Researcher: The target is elongation factor P from Mycoplasmoides: MANFIPAKDLRSGHTIVWKNDLYQVLDHSFNKTAMRGGIVKCKIKNLKTGAIITQEFTGERLEQAVIDRVKANYSYESDNGYIFYNATTFDEIIIAKDLMNWEKNFLSDNLEVTISLYENRILGINLPETVSVLVVEAEDAVKGDTATALTKKAWLESGLEVIVPQFIKSGEVINVSTVDGKYKSR

The starting binder is a nanobody: QVQLVESGGGLVQAGGSLRLSCAASGFIRRIRVLWWYRQAPGKEREWVAAIASRNGRTWYADSVKGRFTISRDNAKNTVYLQMNSLKPEDTAVYYCNVVGDDPGRRLVNYWGQGTQVTVSA

Computed backbone of the complex, before any changes:
């Protein structure tokens, strides 16, 4: 059955069903007026459209969406999207390619991720903060840059360009941030 | 174990074409990336081209861009380097180099023994 939450209890990260759409609460503020019983001002994002609005709620109870978060392991890319398997049930989860524009750069066999679901609809994917990735090509430090350069360009097997220290070579495994794609260590 | 076998080298006149092949014998769970390198006498080995199996993405050294094409035949587990508009500067021993997964999920690096390409003026 539906869960309801008083608007005054909304916090960043809550998801609500409002006006027949899913909205994620990004931020909230409480504007107290003793005569009115308080006004909650929320910055909310429509998860269908991406639109961000500021909405006031006065004494309302809102339907809270229950978000399932499941661990899943990456398997392969198909014509229909990126294939994952639920780590517990082994059910197949397909994530559309247009939802994976950034995340595709960090996928490897059996990478464990967390997938957020609402009533079997995929809302998002969380990658580990740091992943190990294979360098396909790195610039020649002697030929491609000035003598004083401390870093150089490299490319991962996904095609992602990463700025790396001069000592990184093709065929090496490095650790990169999945948040910003930056080199962390080897 | 796994052996890489390059073939297709030989003598060709400037402006001609050659097609190199790199075939793997033995078991590799999954080839991830294949590189072509070359080494001219008295010079350091330099990379030429690469192909990633995951997405088919290719990379080329500036010196060969537009003249060389790397491709893969997944059915034959073979990678090709098509070399067009060959120049004397392309004269070298060409090596394939593969990184792949073995059954233990360890990355394993394999090198071929090379094939000679000689381009005459």
């Amino acid at each position: 059955m539906a869960n309801f939450i008083p608007a005054k209890d909304l916090r960043s990260g809550h998801t609500i069903v409002w006006k027949n759409d899913l909205y994620q609460v990004l931020d909230h503020s409480f504007n107290k007026t003793a005569m009115r019983g308080g006004i909650v001002k929320c910055k909310i994002k429509n998860l269908k459209t991406g639109a961000i609005i500021t909405q006031e709620f006065t004494g309302e109870r809102l339907e809270q969406a229950v978000i399932d978060r499941v661990k899943a392991n990456y398997s392969y890319e198909s014509d229909n999207g990126y294939i994952f398997y639920n780590a517990t049930t082994f059910d197949e989860i397909i994530i559309a390619k247009d939802l994976m524009n950034w995340e595709k750069n960090f996928l490897s066999d059996n990478l464990e991720v967390t997938i957020s679901l609402y009533e079997n609809r995929i809302l998002g994917i969380n990658l580990p903060e740091t992943v190990s990735v294979l360098v396909v090509e790195a610039e020649d430090a002697v030929k491609g840059d000035t003598a004083t350069a401390l870093t150089k360009k490299a490319w991962l097997e996904s095609g992602l360009e990463v700025i790396v220290p001069q000592f990184i070579k093709s065929g090496e495994v490095i650790n990169v941030s999945t948040v910003d794609g930056k080199y962390k260590s080897r | 174990q796994v052996q890489l076998v390059e073939s297709g080298g030989g003598l060709v006149q400037a402006g001609g074409s050659l097609r190199l092949s790199c075939a793997a014998s033995g078991f590799i769970r999954r080839i991830r990336v294949l590189w072509w390198y070359r080494q001219a006498p008295g010079k350091e080995r330099e990379w030429v081209a690469a192909i990633a199996s995951r997405n088919g993405r290719t990379w080329y050294a500036d010196s060969v861009k537009g003249r060389f094409t790397i491709s893969r035949d997944n059915a034959k587990n073979t990678v090709y380097l098509q070399m067009n508009s060959l120049k004397p500067e392309d004269t070298a021993v060409y090596y394939c180099n593969v990184v792949g997964d073995d059954p233990g999920r360890r990355l394993v690096n394999y090198w071929g023994q090379g094939t000679q390409v000689t381009v005459s003026a």

Where does it sit?

Modeller: All structures and binding outcomes here are computed predictions, not measurements. Numbering runs sequentially along each chain, without an antibody scheme.

The nanobody covers target strands bearing the hydrophobic Leu134 and Val136, using Val33 and Trp35 of CDR1, Trp59 of CDR2 and Val99 of CDR3. In nearby target loops, Asp109 and Glu157 form salt bridges with the binder's Arg29 and Arg32, respectively.

Researcher: What is the expected outcome of histidine in place of Arg105 and tyrosine in place of Leu107, both in CDR3?

Modeller: Likely comparable to the start, which remains the current lead. His105 gives up arginine's faint contact with target Asp109 and Asn110. Tyr107 rests against target Leu134 and Val173, which leucine only grazes, and hydrogen-bonds to the Ser132 backbone. Binder Asn55 loses its backbone bond to target Glu157, so gains and losses may cancel.

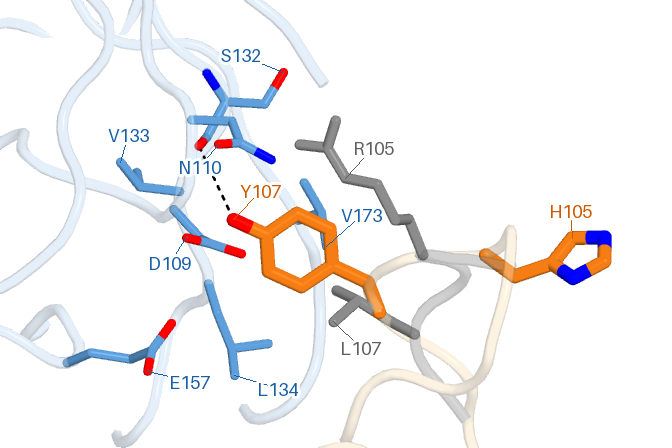
Tyrosine in place of Leu107 and histidine in place of Arg105, with old side chains gray, new ones orange and target residues blue, including Asp109, Ser132 and Leu134. Only one of the repeated predictions is pictured each time, with dashes for its possible hydrogen bonds; the description keeps to bonds found in a majority of the models.

Researcher: Is a design with asparagine in place of Arg29 and glutamine in place of Arg32 predicted to bind more strongly?

Modeller: No, it appears to bind more weakly. It has no reliable placement, so its contacts are unknown. Neutral amides cannot reproduce CDR1's salt bridges to target Asp109 and Glu157, a plausible cause.

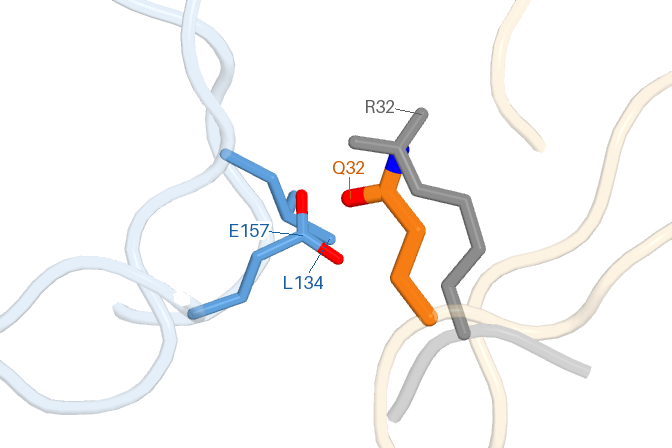
Glutamine in place of Arg32, overlaid on the earlier pose beside target Leu134 and Glu157.

Researcher: Suppose the binder has lysine in place of Arg29 and tyrosine in place of Arg54. What happens?

Modeller: Predicted binding weakens, and the pose becomes uncertain. In CDR2, Arg54 hydrogen-bonds to the backbone of target Lys104 and Leu107, an arrangement tyrosine may not match. Lysine keeps the charge at 29 but has less reach toward target Asp109. Either replacement could be responsible.

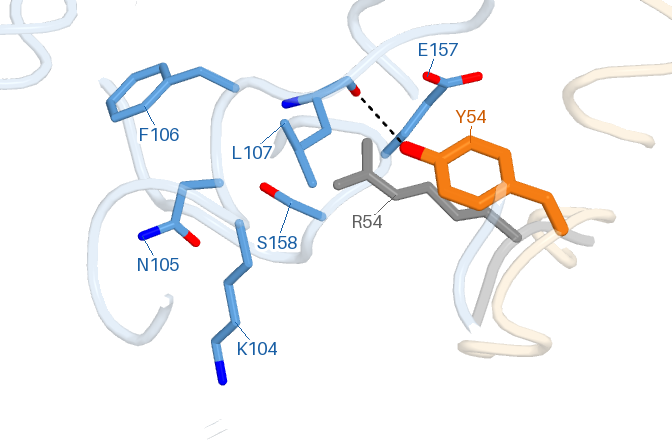
Tyrosine in place of Arg54, with target Lys104 through Leu107.

Researcher: What is expected from isoleucine in place of Arg32 and serine in place of Arg54?

Modeller: Binding is likely impaired relative to the current lead. No dependable pose emerges, but isoleucine cannot pair with the charge on target Glu157, and serine may be too short to reach the backbone that Arg54 holds.

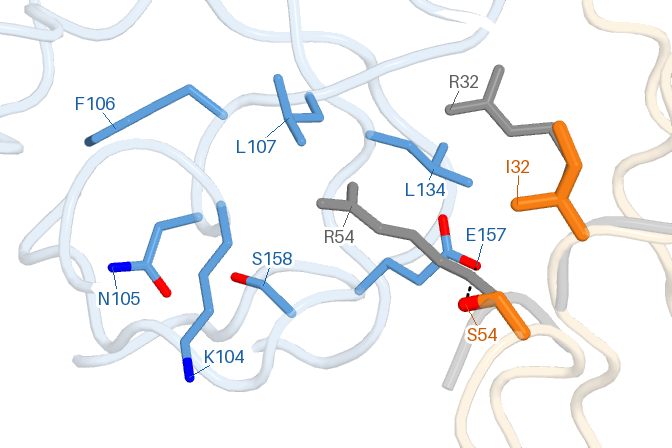
Serine in place of Arg54 and isoleucine in place of Arg32, with target Lys104, Leu107, Leu134 and Glu157.

Researcher: Does arginine in place of Leu107 strengthen predicted binding?

Modeller: No, it appears weaker, and this replacement stands alone. The binder's leucine lies at the edge of target Leu134 and Val173. A charge probably suits that nonpolar patch poorly, though the design cannot be positioned well enough to tell.

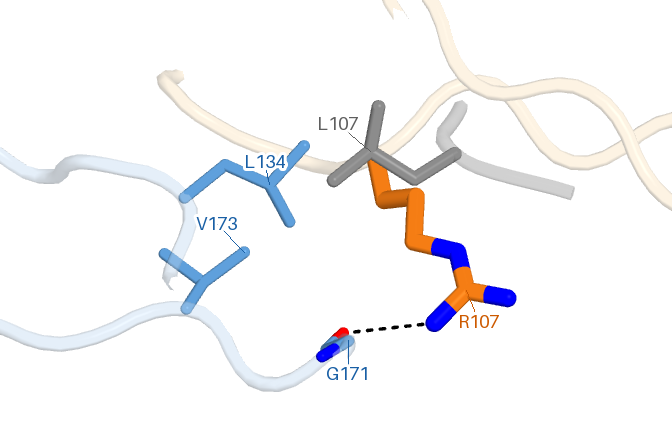
Arginine in place of Leu107, with target Leu134, Gly171 and Val173.

Researcher: What would happen with proline in place of Arg54, glutamate in place of Trp59 and glycine in place of Arg105?

Modeller: Binding would probably weaken, with no clear docking. Trp59 covers target Val136, Trp155 and Glu157, whereas glutamate would offer less surface and bring a negative charge near another. Proline cannot donate Arg54's hydrogen bonds, and glycine may loosen CDR3. Their effects cannot be separated.

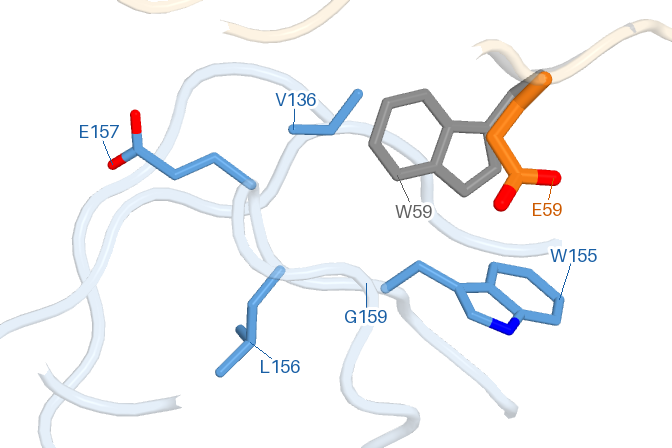
Glutamate in place of Trp59, overlaid on the earlier pose beside target Val136, Trp155 and Glu157.

Researcher: How should tyrosine in place of Arg29 and glutamine in place of Arg105 compare with the current lead?

Modeller: Likely comparable, so neither is kept. Tyr29 makes no lasting contact, and Gln105 only brushes target Asn110. The salt bridge to target Asp109 therefore looks dispensable here, which casts suspicion on Arg32 in the design that replaces both CDR1 bridges.

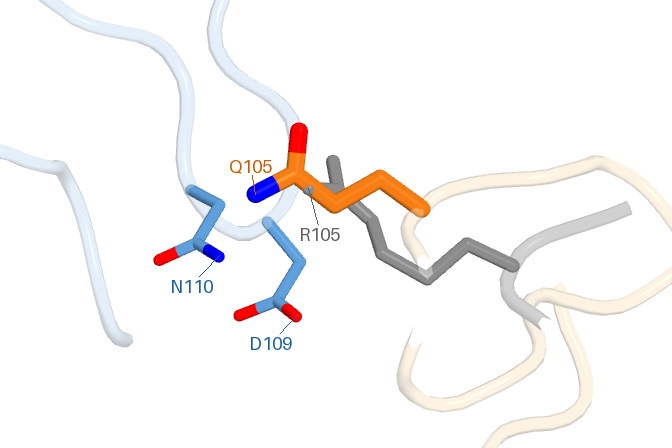
Glutamine in place of Arg105, with target Asp109 and Asn110.

Researcher: Is stronger binding predicted with lysine in place of Asn55 and leucine in place of Arg105?

Modeller: No, it appears weaker, without a trustworthy pose. Asn55 in CDR2 hydrogen-bonds to the backbone of target Glu157, and lysine may be too long for that geometry. Arg105 makes little contact, so position 55 is the likelier cause, though unproven.

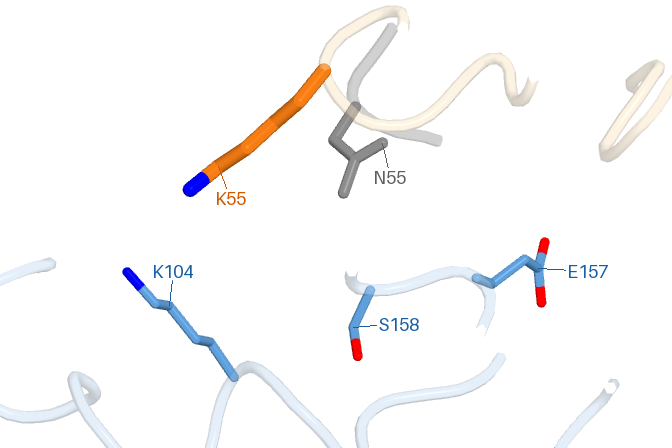
Lysine in place of Asn55, with target Lys104, Glu157 and Ser158.

Researcher: Suppose CDR2 carries glycine in place of Asn55 and alanine in place of Arg57.

Modeller: Binding would probably weaken. The new contacts are unresolved, but these replacements strip away the side chains that bond to target Glu157 and lean on Gly159. Glycine might also make the loop too flexible.

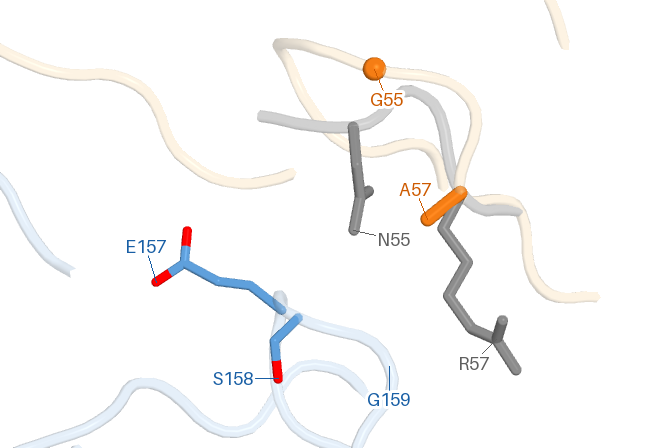
Alanine in place of Arg57 and glycine in place of Asn55, overlaid on the earlier pose beside target Glu157, Ser158 and Gly159.

Researcher: What is expected with tyrosine in place of Arg30, asparagine in place of Arg105 and proline in place of Leu107?

Modeller: Binding is likely impaired, and the placement is unreliable. Both arginines only skim target Asp109, and the leucine is just as lightly engaged, so lost contacts explain little. Proline might distort CDR3.

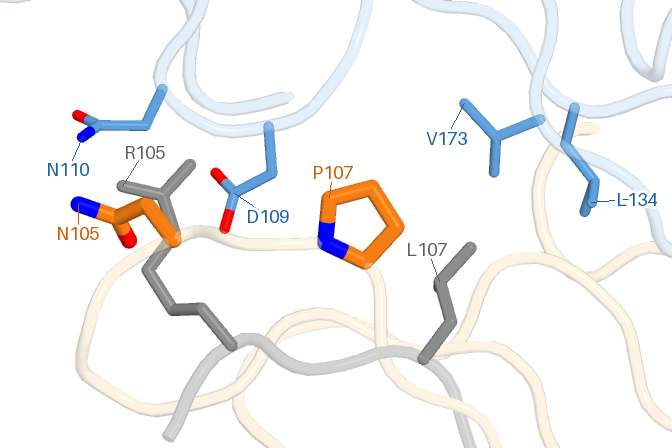
Proline in place of Leu107 and asparagine in place of Arg105, with target Asp109, Asn110, Leu134 and Val173.

Researcher: Is the design with valine in place of Ala52, in CDR2, predicted to bind more strongly?

Modeller: Yes, it appears to, and it becomes the current lead. Alanine hardly reaches target Glu157, while valine fits against both Glu157 and Val136, suggesting that its extra methyl groups fill a gap. Binder Arg57 gains packing and a backbone hydrogen bond at target Ser158. Arg54 loses its backbone bonds, so those appear nonessential here.

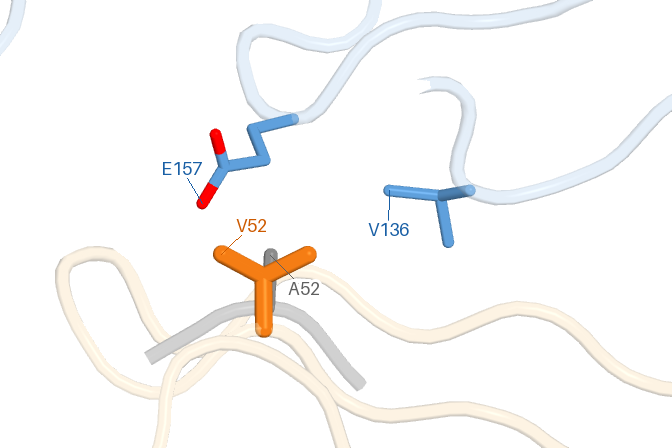
Valine in place of Ala52, with target Val136 and Glu157.

Researcher: What would methionine in place of Leu107 do to that design's binding?

Modeller: Probably very little, so leucine stays. Both hydrophobic side chains lie against target Val173. Elsewhere, binder Arg105 gains a salt bridge to target Asp109 while Arg57 lets go of target Ser158, possibly an even trade.

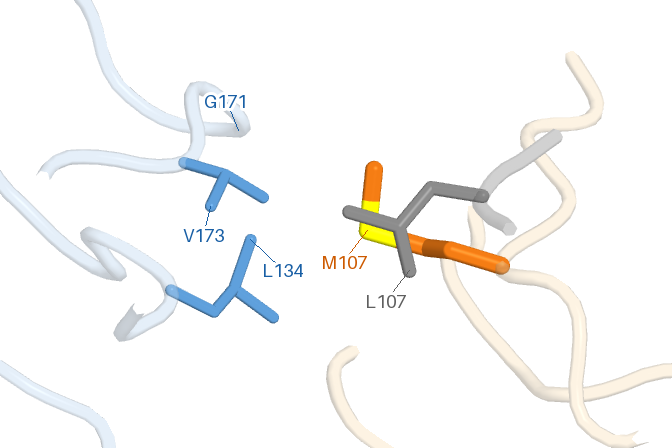
Methionine in place of Leu107, with target Leu134, Gly171 and Val173.

Researcher: What is the expected outcome of leucine in place of Arg57, alanine in place of Val99 and isoleucine in place of Leu107?

Modeller: Likely improved, and all three join Val52 in the current lead. The contacts do not readily explain it. Leu57 only grazes target Glu157 through Gly159, losing arginine's hydrogen bond. Ala99 stays at the fringe of target Leu134, and Ile107 keeps the contact with Val173. Binder Arg32 does gain packing against target Glu157, but no single replacement can take credit.

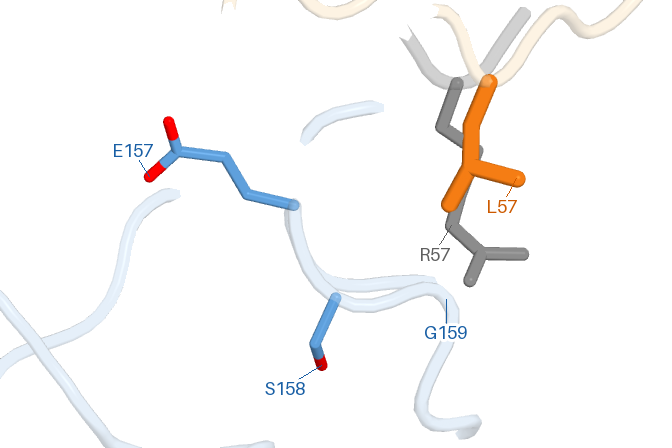
Leucine in place of Arg57, with target Glu157, Ser158 and Gly159.

Researcher: Is binding predicted to strengthen with tyrosine in place of Arg105 and serine in place of Asn109, both in CDR3?

Modeller: Yes, it appears stronger, and both are carried forward. Arg105 has no stable contact by this stage, whereas tyrosine lies against target Asp109 and Asn110. Ser109 loses asparagine's slight touch on target Gly171, and binder Ala99 settles onto target Leu134. The broad aromatic ring plausibly helps, though its effect is not isolated.

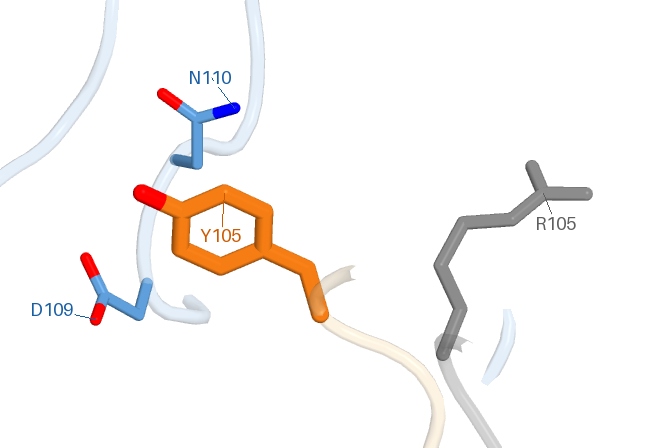
Tyrosine in place of Arg105, with target Asp109 and Asn110.

Researcher: Suppose the binder has lysine in place of Arg30, lysine in place of Arg32 and arginine in place of Tyr105.

Modeller: Binding would probably weaken greatly, so none is kept. Lys32 retains the salt bridge to target Glu157, but neither Lys30 nor Arg105 holds a contact. Binder Arg29 also loses its bridge to target Asp109, and Val33 its packing against target Glu157. Releasing the Asp109 loop may explain much of the drop.

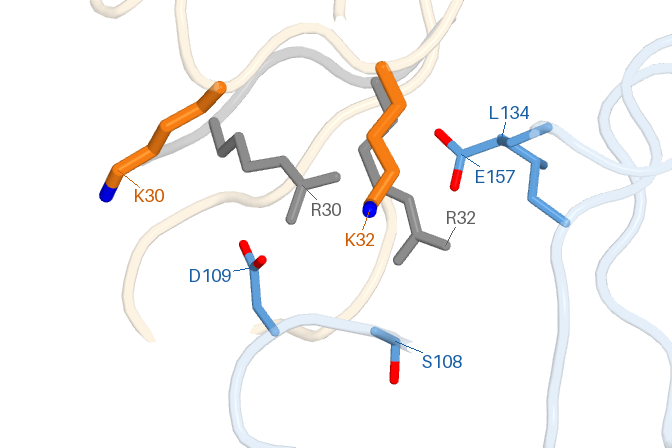
Lysines in place of Arg32 and Arg30, with target Ser108, Asp109, Leu134 and Glu157.

Researcher: Which design comes out best overall?

Modeller: The one with Val52, Leu57, Ala99, Tyr105, Ile107 and Ser109: QVQLVESGGGLVQAGGSLRLSCAASGFIRRIRVLWWYRQAPGKEREWVAAIVSRNGLTWYADSVKGRFTISRDNAKNTVYLQMNSLKPEDTAVYYCNVAGDDPGYRIVSYWGQGTQVTVSA

Its predicted binding is far better than the start's, although confidence in the modelled interface is only moderate.

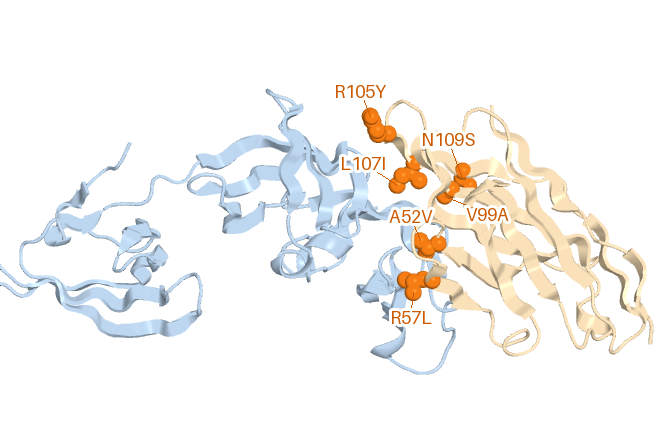
The final complex, with the target pale blue, the binder pale orange and side chains that differ from the start as orange spheres.

Researcher: What does this target want from a binder?

Modeller: The predictions favor hydrophobic cover over target Leu134, Val136, Trp155 and Val173. The binder supplies it with tryptophans at 35 and 59, valines at 33 and 52, and an uncharged, largely nonpolar side chain at 107, while framework Trp47 rests on target Glu137. Valine at 52 is the only gain shown in isolation.

Around that core, they favor Arg32 pairing with target Glu157 and Asn55 bonding to its backbone. At target Asp109, the best design uses an aromatic at 105 alongside Arg29, whose bridge seems optional in the starting binder.

They argue against arginine at binder position 107. With less certainty, because the replacements come in groups, they also discourage proline there, a neutral residue at 32, an acid at 59, and giving up Arg54, Asn55 or Tyr105.